# Antibody changes against a Nonomuraea cupin protein

The target is a cupin domain-containing protein from Nonomuraea: MPIVLSPEDVVSHDTDARRIWRLLTPETCGANLGAVAGLVAYKYRSPADEPPAGQLGEGHARAEFYYVTQGAGVVRTPAERLEIAAGQAFVIEAGIPHTIWSDQPDQPVLTFYVSLK

The starting antibody Fv, numbered sequentially along each chain: VH: DVQLQESGPSLVKPSQTLSLTCSVTGDSITSNFRSWIRKFPGNRLEYMGYVSYSGSTYYNPSLKSRISITRDTSKNQYYLDLNSVTTEDTATYYCANGNFAYWGQGTLVTVSA VL: DIVLTQSPATLSVTPGNSVSLSCRASQSIYNELHWYQQKSHESPRLLIKAASTLMSGIPSRFSGSGSGTDFTLSINSVETEDFGMYFCQQVLTPLSTFGGGTKLEIK

Backbone model:
């Protein structure tokens, strides 16, 4: 019996760079989930504010899988700067520094992410 | 309209801790990385470290046990603490954002007995 | 540490002439190099990011070129306000490093 959740069902975590809705978690779906998943809205960065390779932060302990649901933006890793848009999917491997942002001044790029446990 | 401004003492005695504040206006300090850089007499620039948008830090290995970079998001400020200073720490200290497009005005700190 | 070597240390030029400033890295940094101008008693001003991208508000007489280990900042038809120090910075690694600078002065 599936549990159906939307952003309104959870408290978002909002920062100046992004807003995160953790939708599918052990708390919302039970301890045997094996993954966490949710939505992230990444805010716009102008070309002047794009981070250099040395300023991408630390990578995550686990690989993260993404699907872009709305908008367009950029995913930056030390090796690559890739344009992304709605309908595309990508993976950030464990330990890889990265930053994601919208390239559209008036709207975020929205992703569904999955992080395995 | 992003502006960064350093503040703190201009004179620090050897063995003391040098403490500086960077006040940011026109931007939230959690939207990007926040850096400290210093310029020695003789025009040599040295990157000191950063605090990331998530609060994690990176420090120049040459400073590793002496440096601390912290922030207070409610005041939109971030801080540099440099312990056990010597006269060799005399420099102009700058705060800058992570893309290095915006720098503070710089503050000269002299370490002298 | 990635070492940046700037040359020449000092460059004397008559306003109206063009100049090129060199920055060489000890290992490949791809295009992860910034160029700055710094005048006396001022903070560094970012001119060029990522080797060749001119920052908003910087005059078009400034341009950057190069990749890998050899980089050039060019100033076409130097103006009197251009005199001062110029630095390069590698931004590939978390430990960013700077060149020793080139002083651009009036001939």
């Amino acid at each position: 019996m599936p549990i159906v959740l939307s952003p309104e069902d959870v408290v978002s975590h909002d920062t100046d760079a992004r807003r995160i809705w953790r939708l599918l978690t052990p708390e919302t779906c039970g301890a045997n989930l094996g993954a966490v998943a949710g939505l992230v809205a990444y805010k716009y960065r102008s070309p002047a504010d794009e981070p250099p390779a040395g300023q991408l932060g630390e990578g995550h302990a686990r690989a993260e899988f993404y699907y872009v649901t709305q908008g367009a933006g950029v995913v930056r890793t030390p090796a690559e700067r890739l344009e992304i848009a709605a309908g595309q999917a990508f993976v950030i491997e464990a330990g890889i520094p990265h930053t994601i942002w919208s390239d559209q001044p008036d709207q975020p790029v929205l992703t569904f992410y999955v992080s395995l446990k | 309209d992003v502006q960064l401004q350093e503040s703190g003492p201009s004179l620090v005695k050897p063995s003391q801790t040098l403490s500086l504040t960077c006040s940011v206006t026109g931007d939230s300090i959690t939207s990007n990385f926040r850096s400290w850089i210093r310029k020695f007499p003789g025009n040599r620039l040295e990157y000191m470290g950063y605090v990331s948008y998530s609060g994690s830090t990176y420090y120049n290995p040459s400073l590793k046990s002496r440096i601390s970079i912290t922030r207070d998001t409610s005041k939109n400020q971030y801080y540099l603490d440099l312990n056990s200073v010597t006269t060799e720490d005399t420099a102009t200290y700058y705060c800058a954002n992570g893309n290095f497009a915006y720098w503070g005005q710089g503050t000269l700190v002299t370490v002298s007995a | 540490d990635i070492v940046l070597t700037q040359s020449p240390a000092t460059l004397s030029v008559t306003p109206g002439n063009s100049v090129s400033l060199s920055c060489r890295a000890s290992q490949s940094i791809y295009n992860e190099l910034h160029w700055y101008q710094q005048k006396s008693h001022e903070s560094p001003r970012l001119l060029i990011k990522a080797a060749s991208t001119l920052m908003s508000g910087i005059p078009s007489r400034f341009s950057g070129s190069g990749s890998g280990t050899d980089f050039t900042l060019s100033i076409n038809s130097v103006e009197t306000e251009d005199f001062g120090m110029y630095f390069c910075q590698q931004v590939l690694t978390p430990l960013s490093t700077f060149g020793g600078g080139t002083k651009l002065e009036i001939k």

All structures and outcomes here are computed predictions, untested by experiment.

## The heavy-chain loops

Q: Heavy-chain Tyr53 grazes target His98, and heavy-chain Gly98 grazes target Pro52 and Gln55. Would changing tyrosine 53 to asparagine and glycine 98 to aspartate improve the starting design?

A: No, a setback is predicted, and the starting design stays. The antibody cannot be placed reliably, so contacts offer no explanation.

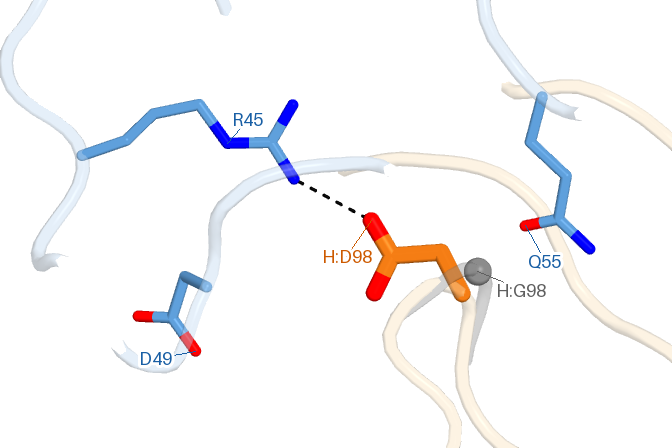
Heavy-chain glycine 98 to aspartate near target Arg45, Asp49 and Gln55, with old side chains gray, new orange and target residues blue. These views use one predicted model apiece and draw its polar contacts as dashes; only those that persist from model to model count as bonds in the text.

Q: Heavy-chain Asn32 brushes target Arg45 and Asp49, while heavy-chain Asn99 hydrogen-bonds to Asp49 and the target's Ala48 backbone. If we change asparagine 32 to histidine and asparagine 99 to serine, do we lose affinity?

A: No, predicted affinity rises, and both changes carry forward. His32 hydrogen-bonds to target Arg45 and Asp49, Ser99 keeps the Asp49 bond, and heavy-chain Asn97 adds another. This richer polar network probably helps, though neither change is tested alone.

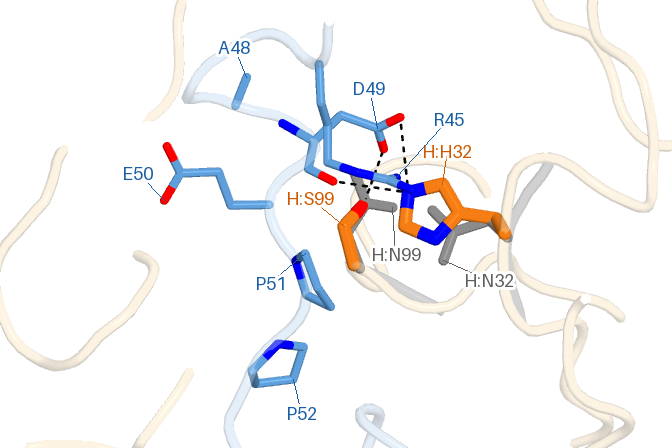
Heavy-chain asparagine 32 to histidine and asparagine 99 to serine, near target Arg45 and Asp49.

Q: Heavy-chain Phe33 rests against target Gln55, Leu56 and Gly57, and heavy-chain Gly98 skims target Pro51, Pro52 and Gln55. Should I worry that phenylalanine 33 to leucine and glycine 98 to proline might wreck binding?

A: Yes, binding is predicted to worsen greatly, with no dependable placement. Leucine may miss the ring's broad contact, or proline may distort the loop.

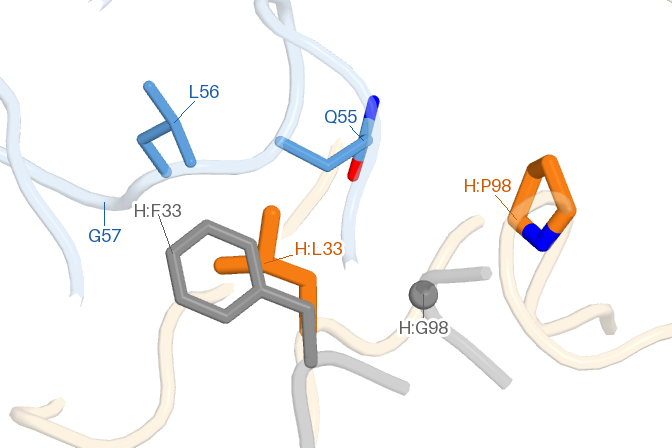
Heavy-chain phenylalanine 33 to leucine and glycine 98 to proline, near target Gln55, Leu56 and Gly57.

Q: Heavy-chain Thr30 lightly touches the target around Asp16, and Phe33 still covers target Gln55 to Gly57. Is heavy-chain threonine 30 to asparagine with phenylalanine 33 to tryptophan a downgrade from the best design so far?

A: Yes, a large predicted downgrade, leaving the complex uncertain. Phe33 may fit too closely to shrink or grow, although both replacements come with another change.

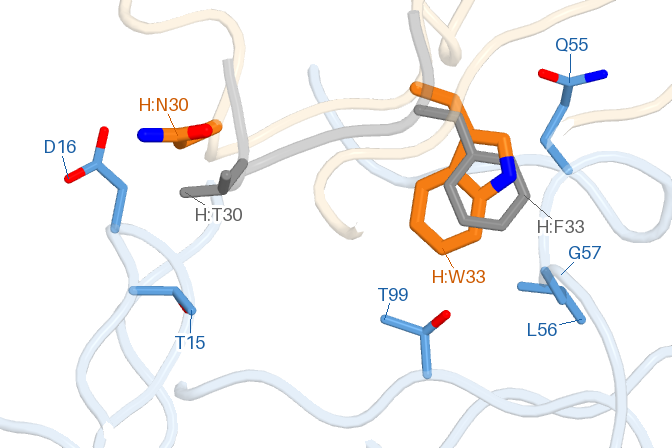
Heavy-chain threonine 30 to asparagine and phenylalanine 33 to tryptophan, near target Asp16 and Gln55 to Gly57.

## The third loop of each chain

Q: Heavy-chain Phe100 lies against target Pro52 and Gln55, and light-chain Leu92 shares a backbone hydrogen bond with target Gly54. Would phenylalanine 100 to arginine and leucine 92 to proline improve our hit?

A: No, a major setback is predicted, and no trustworthy arrangement emerges. Arginine puts charge where a ring packs, and proline constrains the backbone and lacks its amide hydrogen. Either could be responsible.

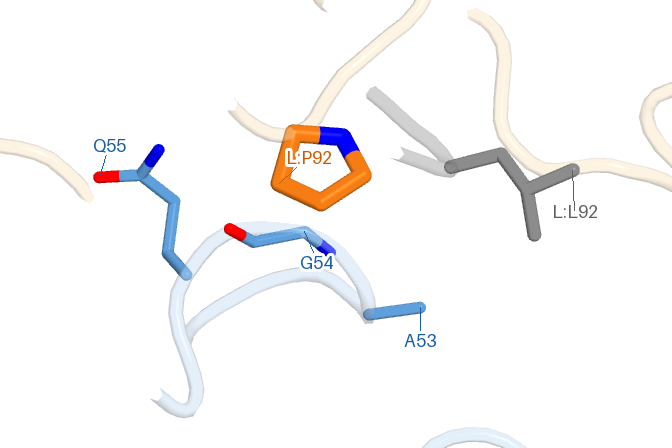
Light-chain leucine 92 to proline, laid onto the earlier design's pose beside target Ala53, Gly54 and Gln55.

Q: Light-chain Leu92 bonds to target Gly54, and light-chain Pro94 brushes Gly54 and Gln55. If we change leucine 92 to tyrosine and proline 94 to lysine, do we lose affinity?

A: Yes, predicted affinity falls. Tyr92 keeps the backbone bond and Lys94 forms a salt bridge with target Glu58, but heavy-chain His32 and Ser35 lose contacts. Those losses may outweigh the bridge.

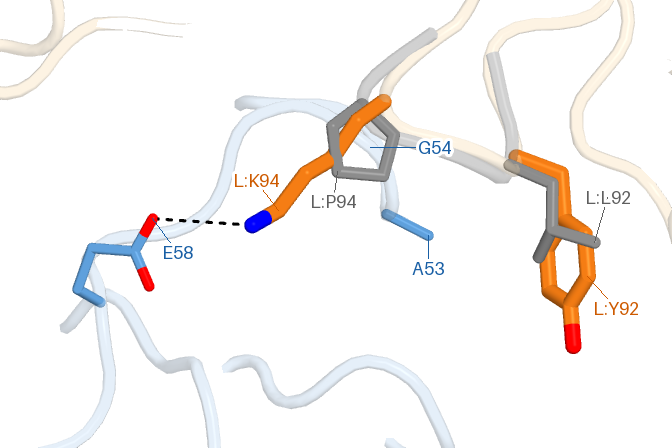
Light-chain leucine 92 to tyrosine and proline 94 to lysine, near target Ala53, Gly54 and Glu58.

Q: Heavy-chain Tyr102 grazes target Asp49, while light-chain Val91 presses on target Pro52 and bonds to Gly54, backbone to backbone. Should I worry about tyrosine 102 to methionine and valine 91 to leucine?

A: Yes, binding is predicted to worsen. Met102 makes no lasting contact, and although Leu91 keeps valine's contacts, heavy-chain His32 loses its bonds to target Asp49. The longer leucine may nudge the target's loop.

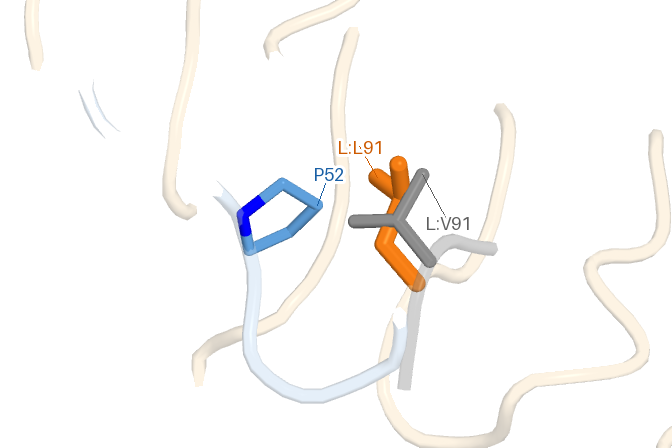
Light-chain valine 91 to leucine beside target Pro52.

Q: Heavy-chain Gly98 skims target Pro51, Pro52 and Gln55, and its neighbor Ser99 hydrogen-bonds to target Asp49. Should glycine 98 to leucine with serine 99 to asparagine be considered a downgrade?

A: Yes, a severe one is predicted, with no reliable binding geometry. The starting design accommodates Asn99, so suspicion falls on position 98, which may need glycine's smallness or flexibility.

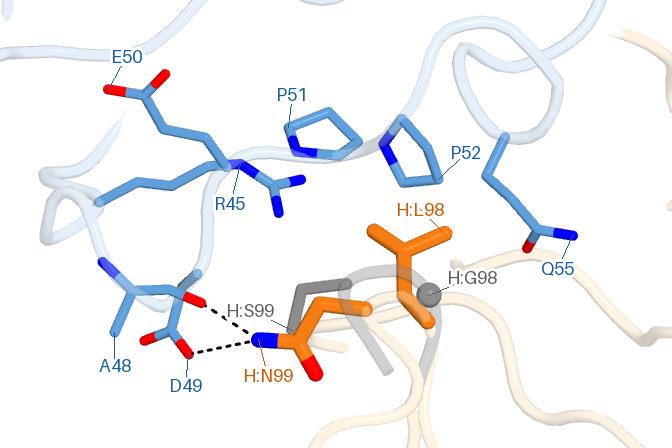
Heavy-chain glycine 98 to leucine and serine 99 to asparagine, near target Asp49, Pro51, Pro52 and Gln55.

## The rim and the contacts around target Gln55

Q: Light-chain Tyr30 has no consistent target contact, and light-chain Thr93 just reaches target Gly54. Would tyrosine 30 to lysine and threonine 93 to serine improve on the best design so far?

A: Yes, an improvement is predicted, and both changes carry forward. Lys30 grazes target Pro78 and Ala79, and Ser93 still just reaches Gly54. Such faint contacts do not explain the gain.

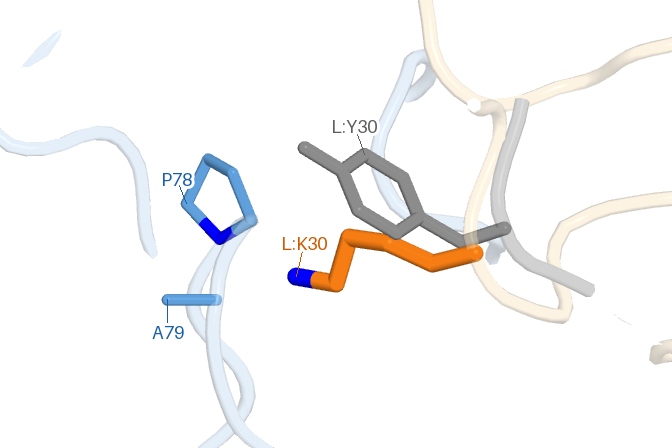
Light-chain tyrosine 30 to lysine beside target Pro78 and Ala79.

Q: Heavy-chain Ser35 and Ser99 hydrogen-bond to target Gln55 and Asp49, respectively. If we change serine 35 to leucine and serine 99 to valine, do we lose affinity?

A: Yes, modelled affinity falls. Leu35 only brushes Gln55, Val99 rests on Asp49 without bonding, and heavy-chain bonds to target Arg45 disappear. Hydrocarbon side chains probably leave these polar partners unsatisfied.

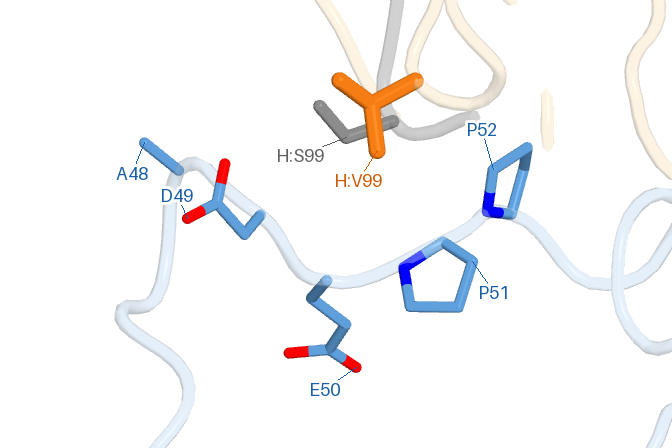
Heavy-chain serine 99 to valine beside target Ala48 to Pro52.

Q: Heavy-chain Tyr50 skims target Gly54, Gln55 and Gly57, while light-chain Val91 holds target Pro52 and Gly54. Might tyrosine 50 to glutamine and valine 91 to leucine wreck binding?

A: Yes, much weaker binding is predicted. Gln50 gains a hydrogen bond to target Gln55, but heavy-chain His32 again loses its bonds to target Asp49. That recurrence implicates Leu91 without isolating it.

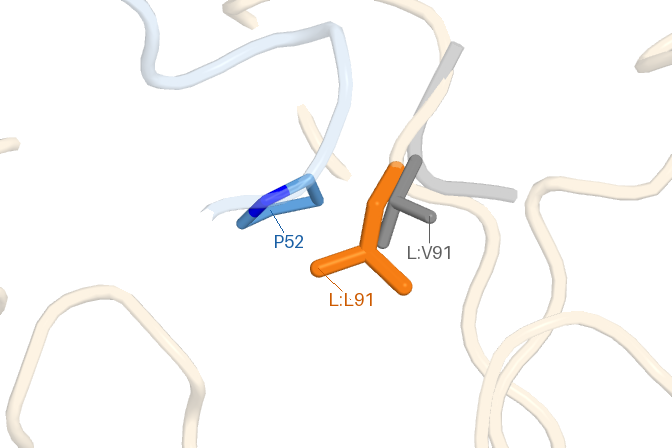
Light-chain valine 91 to leucine beside target Pro52.

Q: Heavy-chain His32 hydrogen-bonds to target Arg45 and Asp49, and heavy-chain Tyr53 to target Thr99. Is histidine 32 to glutamine with tyrosine 53 to aspartate a downgrade?

A: No, it is a predicted upgrade, and both changes carry forward. Gln32 merely grazes target Asp49, and heavy-chain Ser99 shifts its bond to the target's Ala48 backbone. Asp53 forms a salt bridge with target Arg18, which plausibly more than repays the lost bonds.

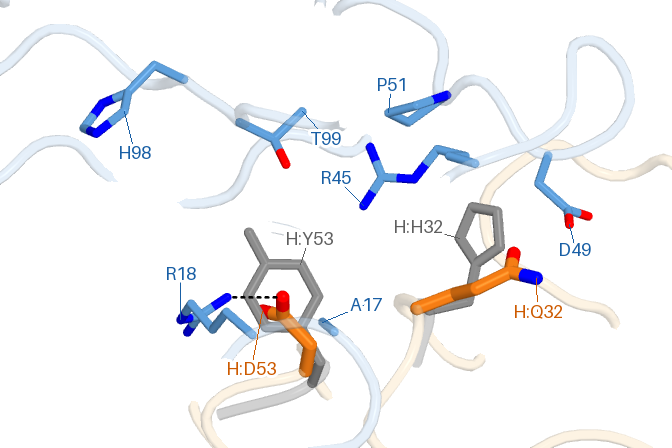
Heavy-chain histidine 32 to glutamine and tyrosine 53 to aspartate, near target Arg18, Arg45, Asp49 and Thr99.

## Along target Ala48 to Gly54, and out to Asp16

Q: Heavy-chain Ser99 bonds to target Ala48 and rests on Asp49, while light-chain Val91 holds target Pro52 and Gly54. Would serine 99 to asparagine and valine 91 to alanine improve our hit?

A: No, the prediction is a setback. Asn99 adds a bond to Asp49 and Ala91 keeps valine's partners, so the contacts leave the loss unexplained.

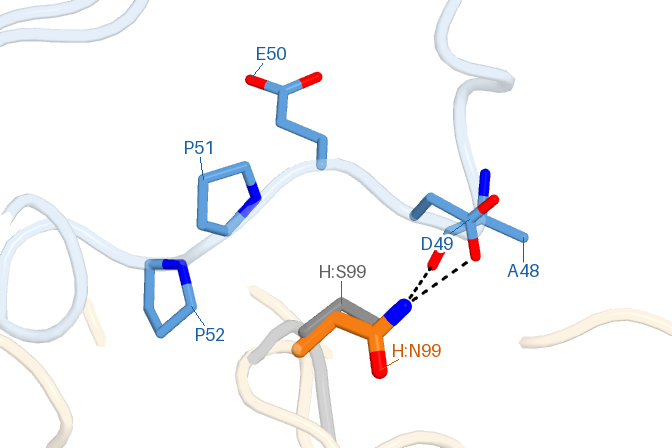
Heavy-chain serine 99 to asparagine beside target Ala48 to Pro52.

Q: Heavy-chain Tyr50 skims the target around Gln55, and light-chain Val91 meets target Pro52 and Gly54. If we change tyrosine 50 to arginine and valine 91 to threonine, do we lose affinity?

A: No, predicted affinity is about the same, and the best design so far stays. Arg50 brushes Gln55, and Thr91 preserves valine's contacts, perhaps because it shares valine's size and branched shape.

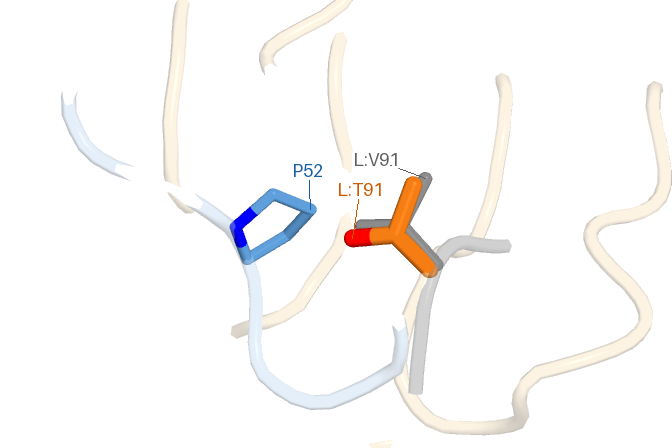
Light-chain valine 91 to threonine beside target Pro52.

Q: Heavy-chain Ser99 contacts target Ala48 and Asp49, and light-chain Val91 contacts target Pro52 and Gly54. Should serine 99 to aspartate with valine 91 to alanine worry me?

A: Yes, binding is predicted to worsen sharply. Ala91 keeps its partners, but Asp99 leaves Ala48 and Asp49, only grazing Pro52. The milder Asn99 and Ala91 variant differs only at position 99, so aspartate accounts for the extra loss, probably through repulsion from target Asp49 and Glu50.

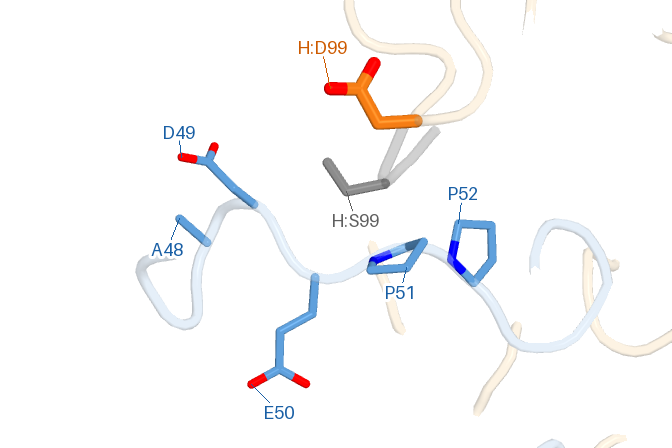
Heavy-chain serine 99 to aspartate beside target Ala48 to Pro52.

Q: Heavy-chain Ser99 engages target Ala48 and Asp49, and light-chain Pro94 brushes target Gly54. Would serine 99 to glycine with proline 94 to lysine count as a downgrade?

A: Yes, a computed downgrade. Gly99 loses the Ala48 bond, and Lys94 only skims target Gly54 and Glu58. Both changes may loosen their loops, and both Lys94 variants fare worse.

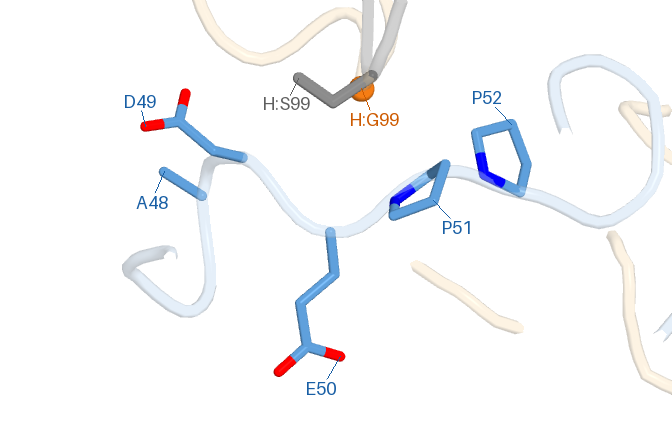
Heavy-chain serine 99 to glycine beside target Ala48 to Pro52.

Q: Heavy-chain Ser28 hydrogen-bonds to target Asp16, and light-chain Leu92 to the target's Gly54 backbone. Would serine 28 to lysine and leucine 92 to tryptophan improve on the best design so far?

A: No, it is a predicted lateral move and is not kept. Trp92 retains the backbone bond and adds packing against target Ala53 and Pro78, while Lys28 touches Asp16 without bonding. Gains and losses may cancel.

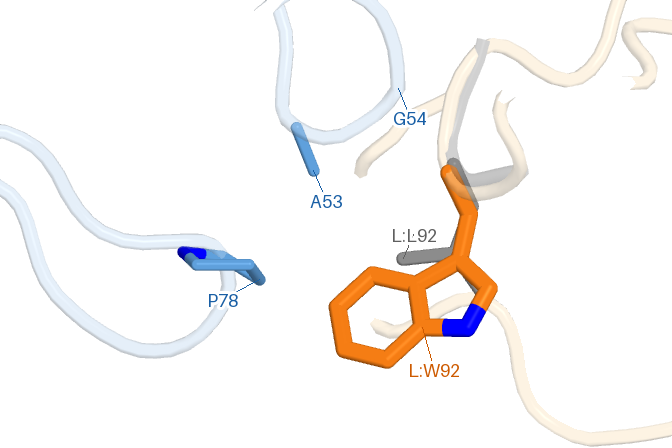
Light-chain leucine 92 to tryptophan beside target Ala53, Gly54 and Pro78.

## The whole interface

The best design overall: VH: DVQLQESGPSLVKPSQTLSLTCSVTGDSITSQFRSWIRKFPGNRLEYMGYVSDSGSTYYNPSLKSRISITRDTSKNQYYLDLNSVTTEDTATYYCANGSFAYWGQGTLVTVSA VL: DIVLTQSPATLSVTPGNSVSLSCRASQSIKNELHWYQQKSHESPRLLIKAASTLMSGIPSRFSGSGSGTDFTLSINSVETEDFGMYFCQQVLSPLSTFGGGTKLEIK

It carries heavy-chain Gln32, Asp53 and Ser99 with light-chain Lys30 and Ser93. It is predicted to be far better than the start, with moderate confidence in its interface.

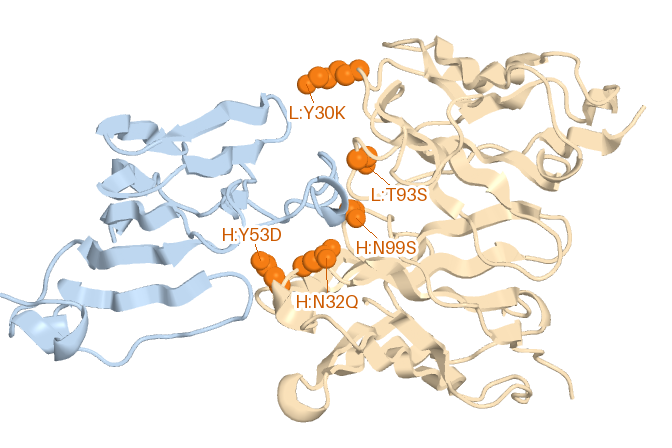
The final complex, with the target pale blue, the binder pale orange and changed side chains as orange spheres.

The predictions favor a binder that grips the target's Pro47 to Gly57 stretch. On the heavy chain, that means aromatic rings at Phe33 and Phe100, hydroxyls at Ser35 and Tyr47 for target Gln55, glycine at 98, and a small, neutral, polar serine at 99. At the rim, they favor an acidic heavy-chain residue 53 facing target Arg18.

On the light chain, Glu32 pairs with target Arg76, and Lys49 bonds to the target's Pro47 backbone. Position 91 suits a compact branched side chain against target Pro52, while position 92 works through its backbone and appears to tolerate bulk.

The predictions disfavor negative charge at heavy-chain 99 most clearly. Because changes come in pairs, the other cautions are less certain: avoid replacing heavy-chain Gly98, Phe33 or Phe100, making heavy-chain Ser35 and Ser99 hydrophobic, resizing light-chain Val91, or placing proline at light-chain 92 or lysine at 94.